User: The target is a bacterial enoyl-CoA hydratase, possibly a single domain of it: MSASIALKKVEGYIGKEIFLSEWTQITQDQINQFADSTMDHMWVHVDEEKAAKGPFGTTIAHGYLTLSLLPFFNYQVPMILEGMKFSINYGLDKVRFINPVVSGAKMRDRIVLATIEEKPGNRLLIKQNHTLEIEGQEKPACIAEALTMLFF

The starting design is a 79-residue minibinder: SRAEGERRLRELIEAVRRKYGERAREILVELVKKLRSPESSAVEVLVDGVAMKAGVEITEKDKKRMIRIISAYVASRQQ

Folding the sequences together gives this model.
């Protein structure tokens, strides 16, 4: 059971779309909880009366809230690597917040397996390109190149 | 069509239950509910996931059939 064996089983997916999630609603309650957790209570996120008169017609999610959902979507991907013991979020190569996500909007994650690199110590470094799409809009909420280190 | 895709998927699910067992059927249903990509790569990832989670060896012939039927079902669902 090794990283090199696991790599061989999934290398055929490199560069390909491996998952597209169902639509998930982003609620005001969720936004408020994120504001509390991050101590970011800017009016555009949490003040419904002021935001109703603002540029978006309602409150919007924090950009970082949308990014924070990557694990939620990624856990739904049915790609299983036999022998993996655990994984950690290693980092991000690129993140862009492109379109605001209004309260109540639906978002989904389109995931492409970008690269896999074998590392010393029986590890794989995986990059997945995430496109967080918004229902009814051509431009996504966020694009993110997420790095995960897998330990075998 | 959507109805045709649903019918063929139901037939596939029963065939999977008969050949690979109830656990494989349960996992297949669970994973297909969440999949929205009709791309063969995404569907193949799903099929490999069923095999791994259920602890079964899915034949290459059955895998190709599953990919074809599931991809068509998912594509019909988007419209």
């Amino acid at each position: 059971m090794s990283a090199s064996i696991a790599l061989k089983k999934v290398e055929g997916y490199i560069g390909k779309e491996i998952f597209l999630s169902e639509w998930t609603q982003i609620t005001q309650d969720q936004i408020n909880q994120f504001a509390d957790s991050t101590m970011d209570h800017m009016w555009v996120h949490v003040d419904e009366e002021k935001a109703a008169k603002g540029p978006f017609g309602t409150t919007i999610a924090h950009g970082y809230l949308t990014l924070s959902l990557l694990p939620f979507f990624n856990y739904q991907v049915p790609m299983i690597l036999e022998g993996m013991k655990f994984s950690i979020n290693y980092g991000l190569d690129k993140v862009r917040f492109i379109n605001p996500v209004v309260s109540g909007a639906k978002m989904r994650d389109r995931i492409v397996l970008a690269t896999i690199e074998e590392k010393p110590g029986n590890r794989l470094l995986i990059k997945q390109n995430h496109t967080l799409e918004i229902e009814g809009q051509e431009k996504p909420a966020c694009i993110a190149e997420a790095l995960t280190m897998l330990f075998f | 069509s959507r109805a045709e895709g649903e019918r063929r998927l139901r037939e596939l699910i029963e065939a999977v239950r008969r050949k690979y067992g109830e656990r494989a059927r349960e996992i297949l249903v669970e994973l297909v509910k969440k999949l929205r990509s009709p791309e063969s790569s995404a569907v193949e990832v799903l099929v490999d996931g069923v095999a791994m989670k259920a602890g079964v060896e899915i034949t290459e012939k059955d895998k190709k059939r599953m990919i074809r039927i599931i991809s068509a079902y998912v594509a019909s669902r988007q419209q």

Where does it sit?

Reply: The site runs along target Lys16 to Glu22, a short strand with flanking loops, and takes in Tyr13 and a stretch from Gln76 to Glu82. The binder faces it with its second and third helices and the loop between them. All structures and outcomes here are model predictions, not experimental results.

User: Suppose the binder has valine 45 to phenylalanine and aspartate 48 to tryptophan. Val45 touches target Tyr13, Ile18, Pro78 and Met79; Asp48 hydrogen-bonds to Tyr13. Is it predicted to become a poorer binder?

Reply: Yes, a far poorer one by prediction, with no reliable placement on the target. Losing the hydrogen bond or adding so much bulk could be responsible. The start remains the baseline, the best design so far.

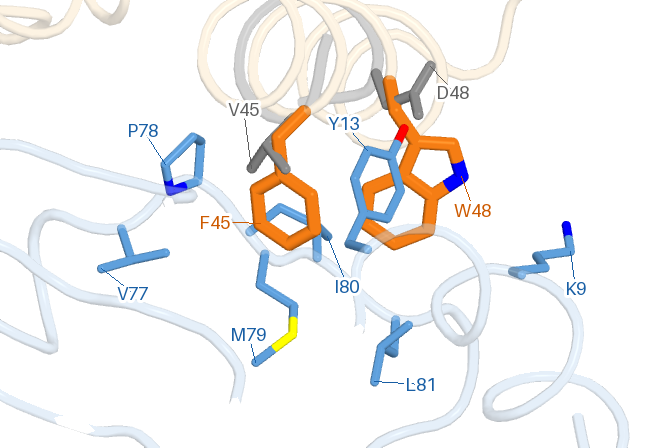
Valine 45 to phenylalanine and aspartate 48 to tryptophan near target Tyr13 and Pro78, with old side chains gray, new ones orange and target residues blue. Each close-up shows one of several predicted models, with close polar atoms joined by dashes; the discussion ignores those that don't recur across predictions.

User: Binder Ser41 touches target Lys16 and hydrogen-bonds to Glu17's backbone. Where does serine 41 to arginine land relative to the baseline?

Reply: Far below it, and its modelled position is uncertain. Arginine probably cannot copy that short hydrogen bond, and it brings positive charge near Lys16.

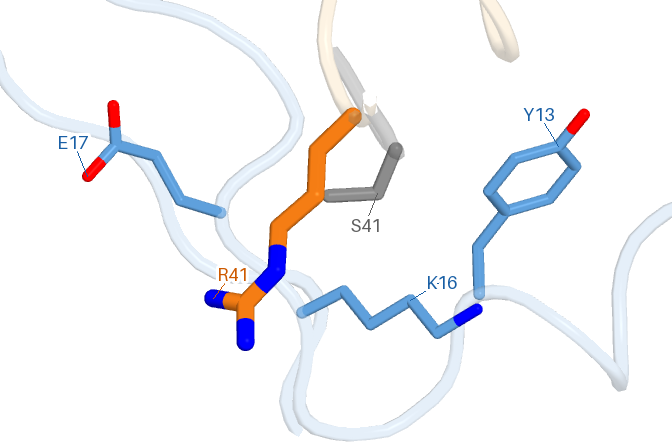
Serine 41 to arginine near target Lys16 and Glu17.

User: Binder Ala42 shares a backbone hydrogen bond with target Glu17 and rests on Ile18. Is alanine 42 to asparagine a downgrade?

Reply: Yes, a large predicted downgrade, without a dependable bound structure. Where the backbones come this close, there is likely little spare room.

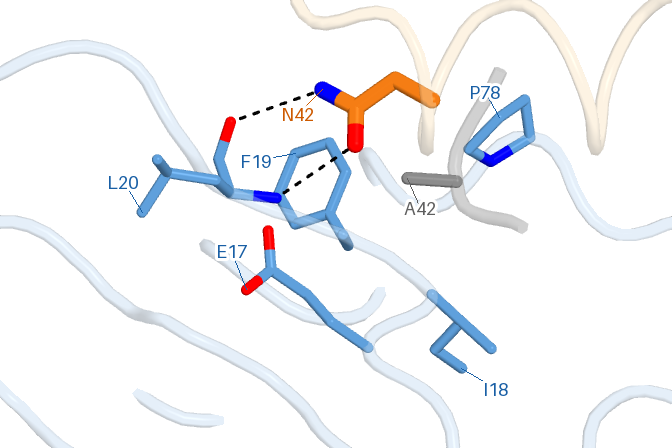
Alanine 42 to asparagine near target Glu17 and Ile18.

User: In the binder's second helix, Leu31 lies against target Pro78. Would leucine 31 to tyrosine be expected to raise or lower binding?

Reply: It is predicted to raise it greatly, and this becomes the baseline. The partner is still Pro78, but aromatic rings stack well on proline, which may explain the gain.

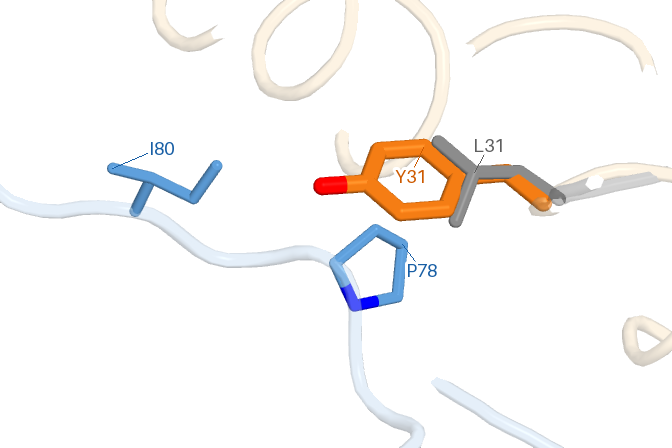
Leucine 31 to tyrosine near target Pro78 and Ile80.

User: In the binder's loop, Ser37 hydrogen-bonds to target Glu17 and touches Leu20. Would serine 37 to glutamate be expected to make a poorer binder?

Reply: Yes, much poorer in the prediction, which finds no convincing placement. Swapping a hydrogen-bond donor for a negative charge probably repels Glu17.

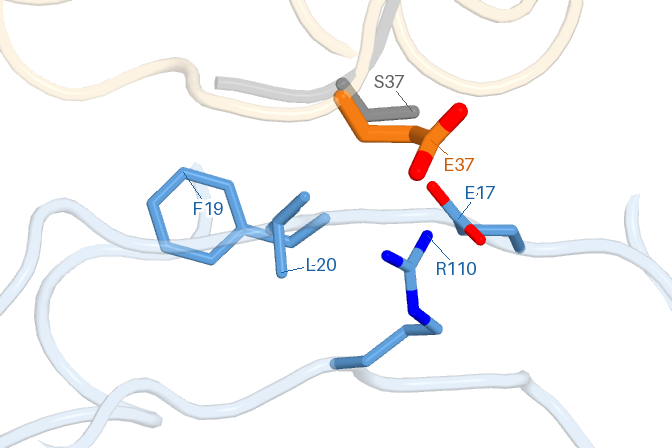
Serine 37 to glutamate, overlaid on the earlier design's pose, near target Glu17 and Leu20.

User: Where does leucine 35 to serine with serine 37 to proline land? Binder Leu35 touches target Phe19, and Ser37 bonds to Glu17.

Reply: Far below the baseline, as computed. Ser35 still meets Phe19, but Pro37 loses the bond and only grazes Leu20. Binder Arg36 slips off Leu20 and Ser21, and binder Glu39 sits near the like-charged Glu17, suggesting a reshaped loop.

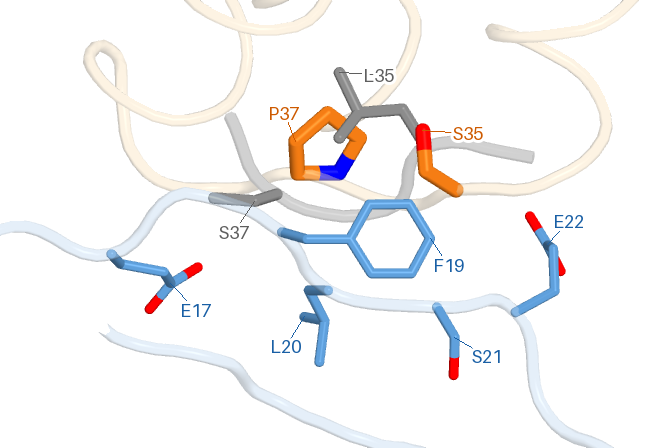
Leucine 35 to serine and serine 37 to proline near target Glu17, Phe19 and Leu20.

User: Binder Lys34 touches target Gln76, and Leu35 touches Phe19. Is lysine 34 to phenylalanine with leucine 35 to phenylalanine a downgrade?

Reply: No, essentially a lateral move in the prediction, so the baseline stays. Phe34 trades Gln76 for a backbone hydrogen bond with target Glu22, while Phe35 keeps Phe19. The rings seem tolerated but unrewarded.

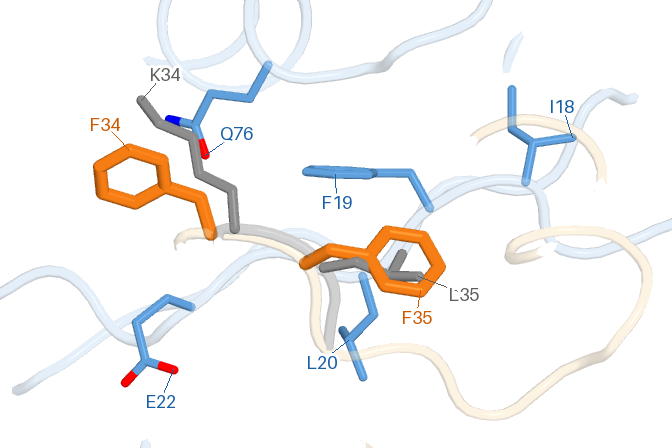
Lysine 34 and leucine 35, each to phenylalanine, near target Phe19, Glu22 and Gln76.

User: Is glutamate 39 to lysine with valine 45 to phenylalanine predicted to raise or lower binding? Binder Glu39 lies against target Glu17, and Val45 against Tyr13, Ile18, Pro78 and Met79.

Reply: Raise it, by prediction, and both replacements enter the baseline. Lys39 puts an opposite charge beside Glu17. Phe45 leaves Met79, reaches Val77 and Ile80, and adds a backbone hydrogen bond to Tyr13. Either could drive the predicted gain, and tryptophan now looks the likelier culprit in the first design.

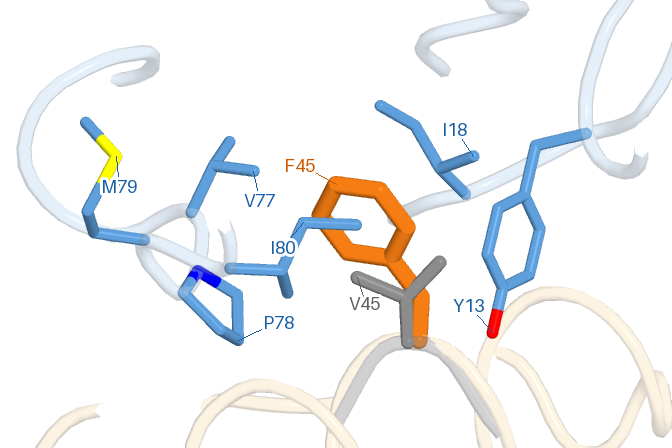
Valine 45 to phenylalanine among target Tyr13, Ile18, Val77, Pro78 and Ile80.

User: With binder Lys39 against target Glu17 and Phe45 in that hydrophobic patch, suppose we have lysine 39 to arginine and phenylalanine 45 to histidine. Is it modelled as a poorer binder?

Reply: Yes, far poorer by prediction, with no settled position. Arginine preserves the charge, so polar histidine in a greasy patch is the stronger suspect, though neither is isolated.

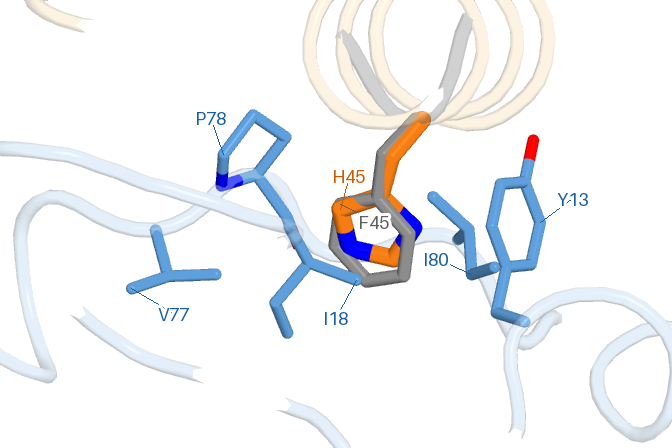
Phenylalanine 45 to histidine, overlaid on the earlier design's pose, near target Tyr13, Ile18 and Pro78.

User: Ala3, in the binder's first helix, has no lasting target contact. Where does alanine 3 to glutamate land?

Reply: On par in the prediction, leaving the baseline unchanged. Glu3 also stays clear of the target, so its charge probably matters little.

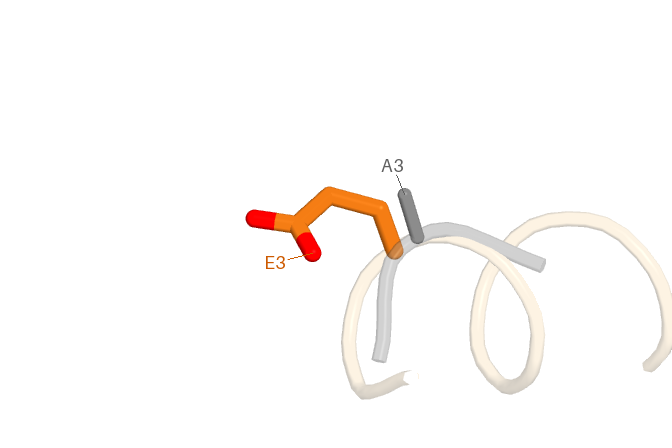
Alanine 3 to glutamate, with no target residue close enough to draw.

User: Binder Lys33 just brushes target Glu22, and Ser37 bonds to Glu17. Is lysine 33 to glutamate with serine 37 to aspartate a downgrade?

Reply: Yes, a large computed downgrade. Glu33 has no consistent contact, and Asp37 keeps Leu20 but faces Glu17 with a like charge. Both add negative charge near target glutamates, which likely hurts.

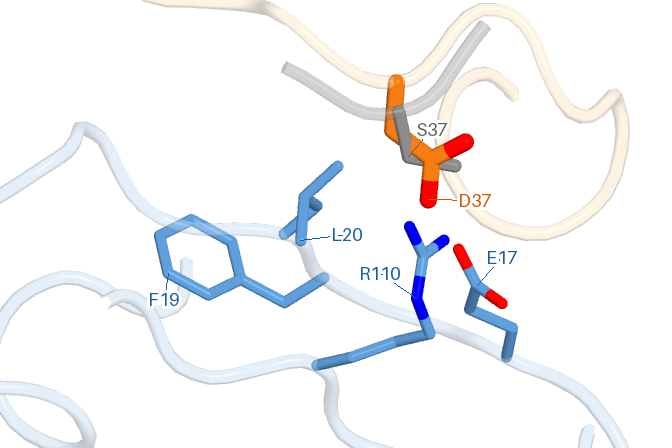
Serine 37 to aspartate near target Glu17 and Leu20.

User: Would alanine 42 to serine with methionine 52 to leucine be expected to raise or lower binding? Binder Ala42 meets target Glu17 and Ile18; Met52 spans target Met79 to Glu82.

Reply: They are predicted to lower it. Leu52 keeps the same partners, and Ser42 adds hydrogen bonds to Glu17 and Phe19's backbone, while binder Lys39 approaches the like-charged target Arg110. Burying a hydroxyl may cost more than its bonds repay, but the cause of the predicted drop is unclear.

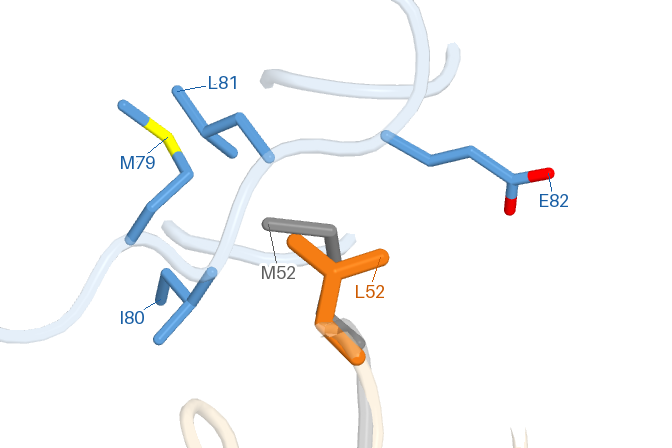
Methionine 52 to leucine near target Met79, Ile80, Leu81 and Glu82.

User: Binder Arg36 lies along target Leu20 to Glu22, with a backbone bond to Leu20 and a salt bridge to Glu22. Phe45 covers the hydrophobic patch. Is arginine 36 to lysine with phenylalanine 45 to valine predicted to make a poorer binder?

Reply: Yes, a poorer one as modelled. Lys36 keeps all those interactions, whereas Val45 regains Met79 but loses Val77, Ile80 and the bond to Tyr13. That points toward the missing ring without proving it.

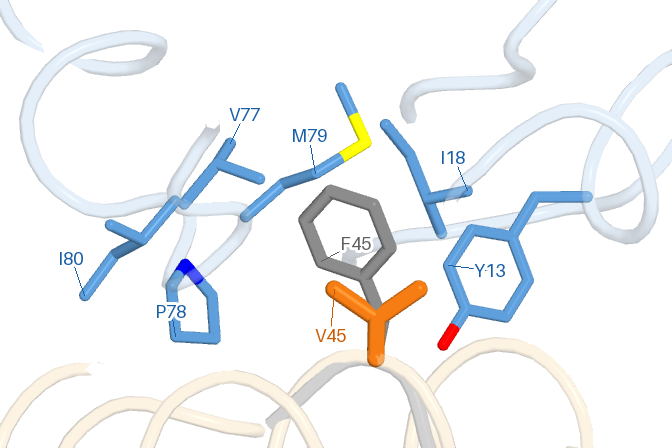
Phenylalanine 45 to valine near target Tyr13, Val77, Met79 and Ile80.

User: Where does leucine 35 to isoleucine with methionine 52 to leucine land? Binder Leu35 touches target Phe19, and Met52 spans Met79 to Glu82.

Reply: On par by prediction, so the baseline holds. Ile35 only skims Phe19 and Leu20, and Leu52 keeps its partners. Leu52 appears tolerated, which shifts suspicion for the earlier drop toward Ser42.

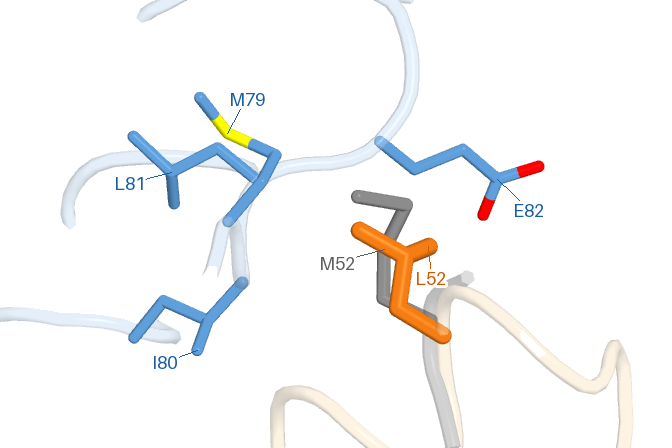
Methionine 52 to leucine beside target Met79 to Glu82.

User: Is arginine 36 to leucine a downgrade? This is the binder residue along target Leu20 and Ser21 that salt-bridges to Glu22.

Reply: Yes, a large predicted downgrade. Leu36 retains the backbone bond and the packing but cannot form the salt bridge, and binder Ser37 loses Leu20. The positive charge seems important.

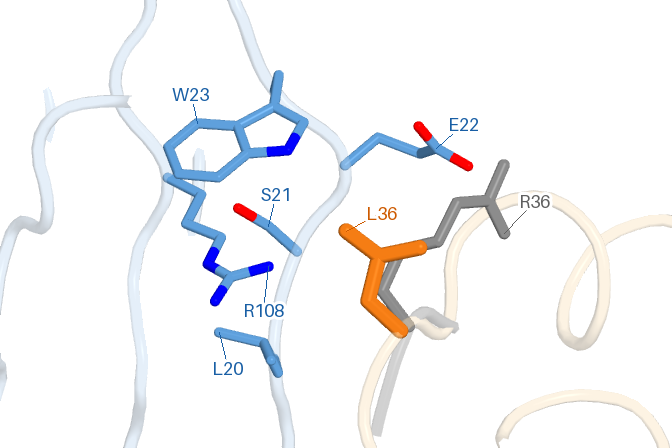
Arginine 36 to leucine near target Leu20, Ser21 and Glu22.

User: Is lysine 34 to glutamine with serine 37 to asparagine predicted to raise or lower binding? Binder Lys34 touches target Gln76; Ser37 bonds to Glu17 and touches Leu20.

Reply: Lower it sharply, the prediction says. Gln34 keeps Gln76 and adds Phe19, but Asn37 loses the Glu17 bond and hardly reaches Leu20. Even a neutral replacement seems unable to reproduce serine's fit.

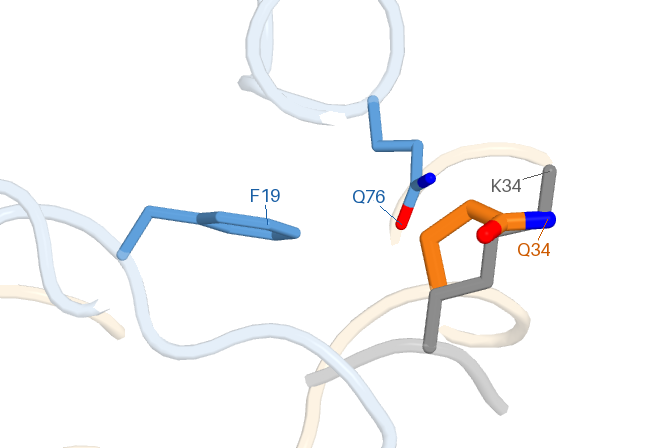
Lysine 34 to glutamine near target Phe19 and Gln76.

User: Suppose the binder has isoleucine 27 to valine, leucine 35 to glutamine, methionine 52 to valine and valine 74 to leucine. Ile27 and Val74 have no regular target contact, Leu35 touches Phe19, and Met52 spans Met79 to Glu82. Is it expected to become a poorer binder?

Reply: No, a better one by prediction, and all four enter the baseline. Gln35 keeps Phe19 and hydrogen-bonds to the backbone of target Ile18 and Leu20. Val52 touches only Ile80 and Glu82, while Val27 and Leu74 stay off the interface. Glutamine's amide suits an exposed strand edge, a plausible but unisolated source of the gain.

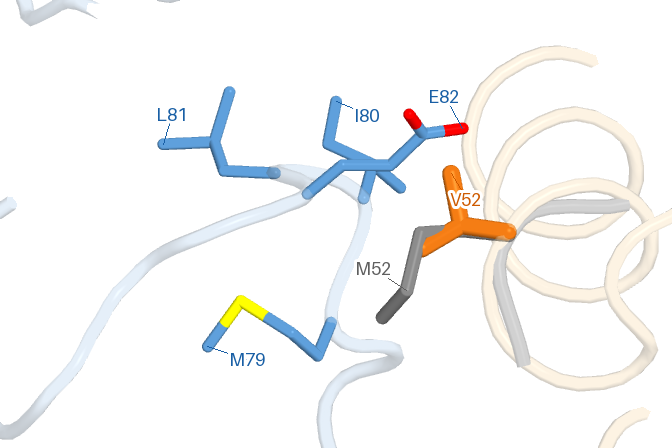
Methionine 52 to valine near target Ile80 and Glu82.

User: Which design is best overall?

Reply: That last one, predicted to bind far better than the start, with a confidently modelled interface: SRAEGERRLRELIEAVRRKYGERAREVLVEYVKKQRSPKSSAVEFLVDGVAVKAGVEITEKDKKRMIRIISAYLASRQQ

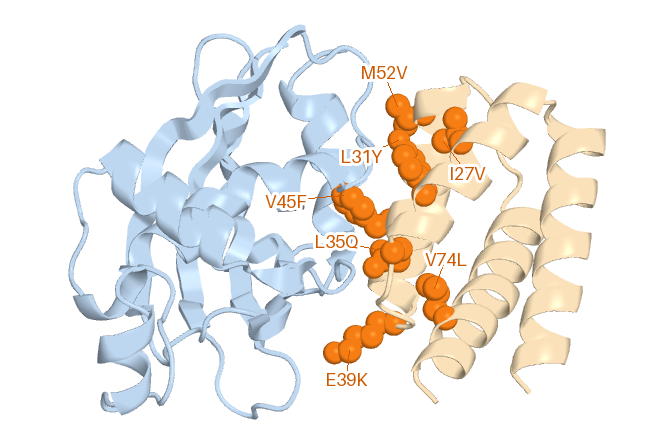
The final complex, with the target pale blue, the binder pale orange and side chains that differ from the start as orange spheres.

User: What does this target want from a binder?

Reply: The predictions favor aromatic rings on its hydrophobic surface: binder Tyr31 on target Pro78, the clearest single gain, and Phe45 across Tyr13, Ile18, Val77, Pro78 and Ile80. They favor positive charges facing its glutamates, with binder Arg36 salt-bridged to Glu22 and, in the final design, Lys39 to Glu17.

Around target Glu17 they favor the binder's small Ser37, Ser41 and Ala42. Binder Gln35 can hydrogen-bond to the strand and Asp48 to Tyr13, while positions 34, 35 and 52 accept some variety.

They argue against replacing Ser37, enlarging positions 41 or 42, removing the charge at 36 and adding acids near the target's glutamates. Less certainly, they also disfavor histidine at 45 and tryptophan at 48.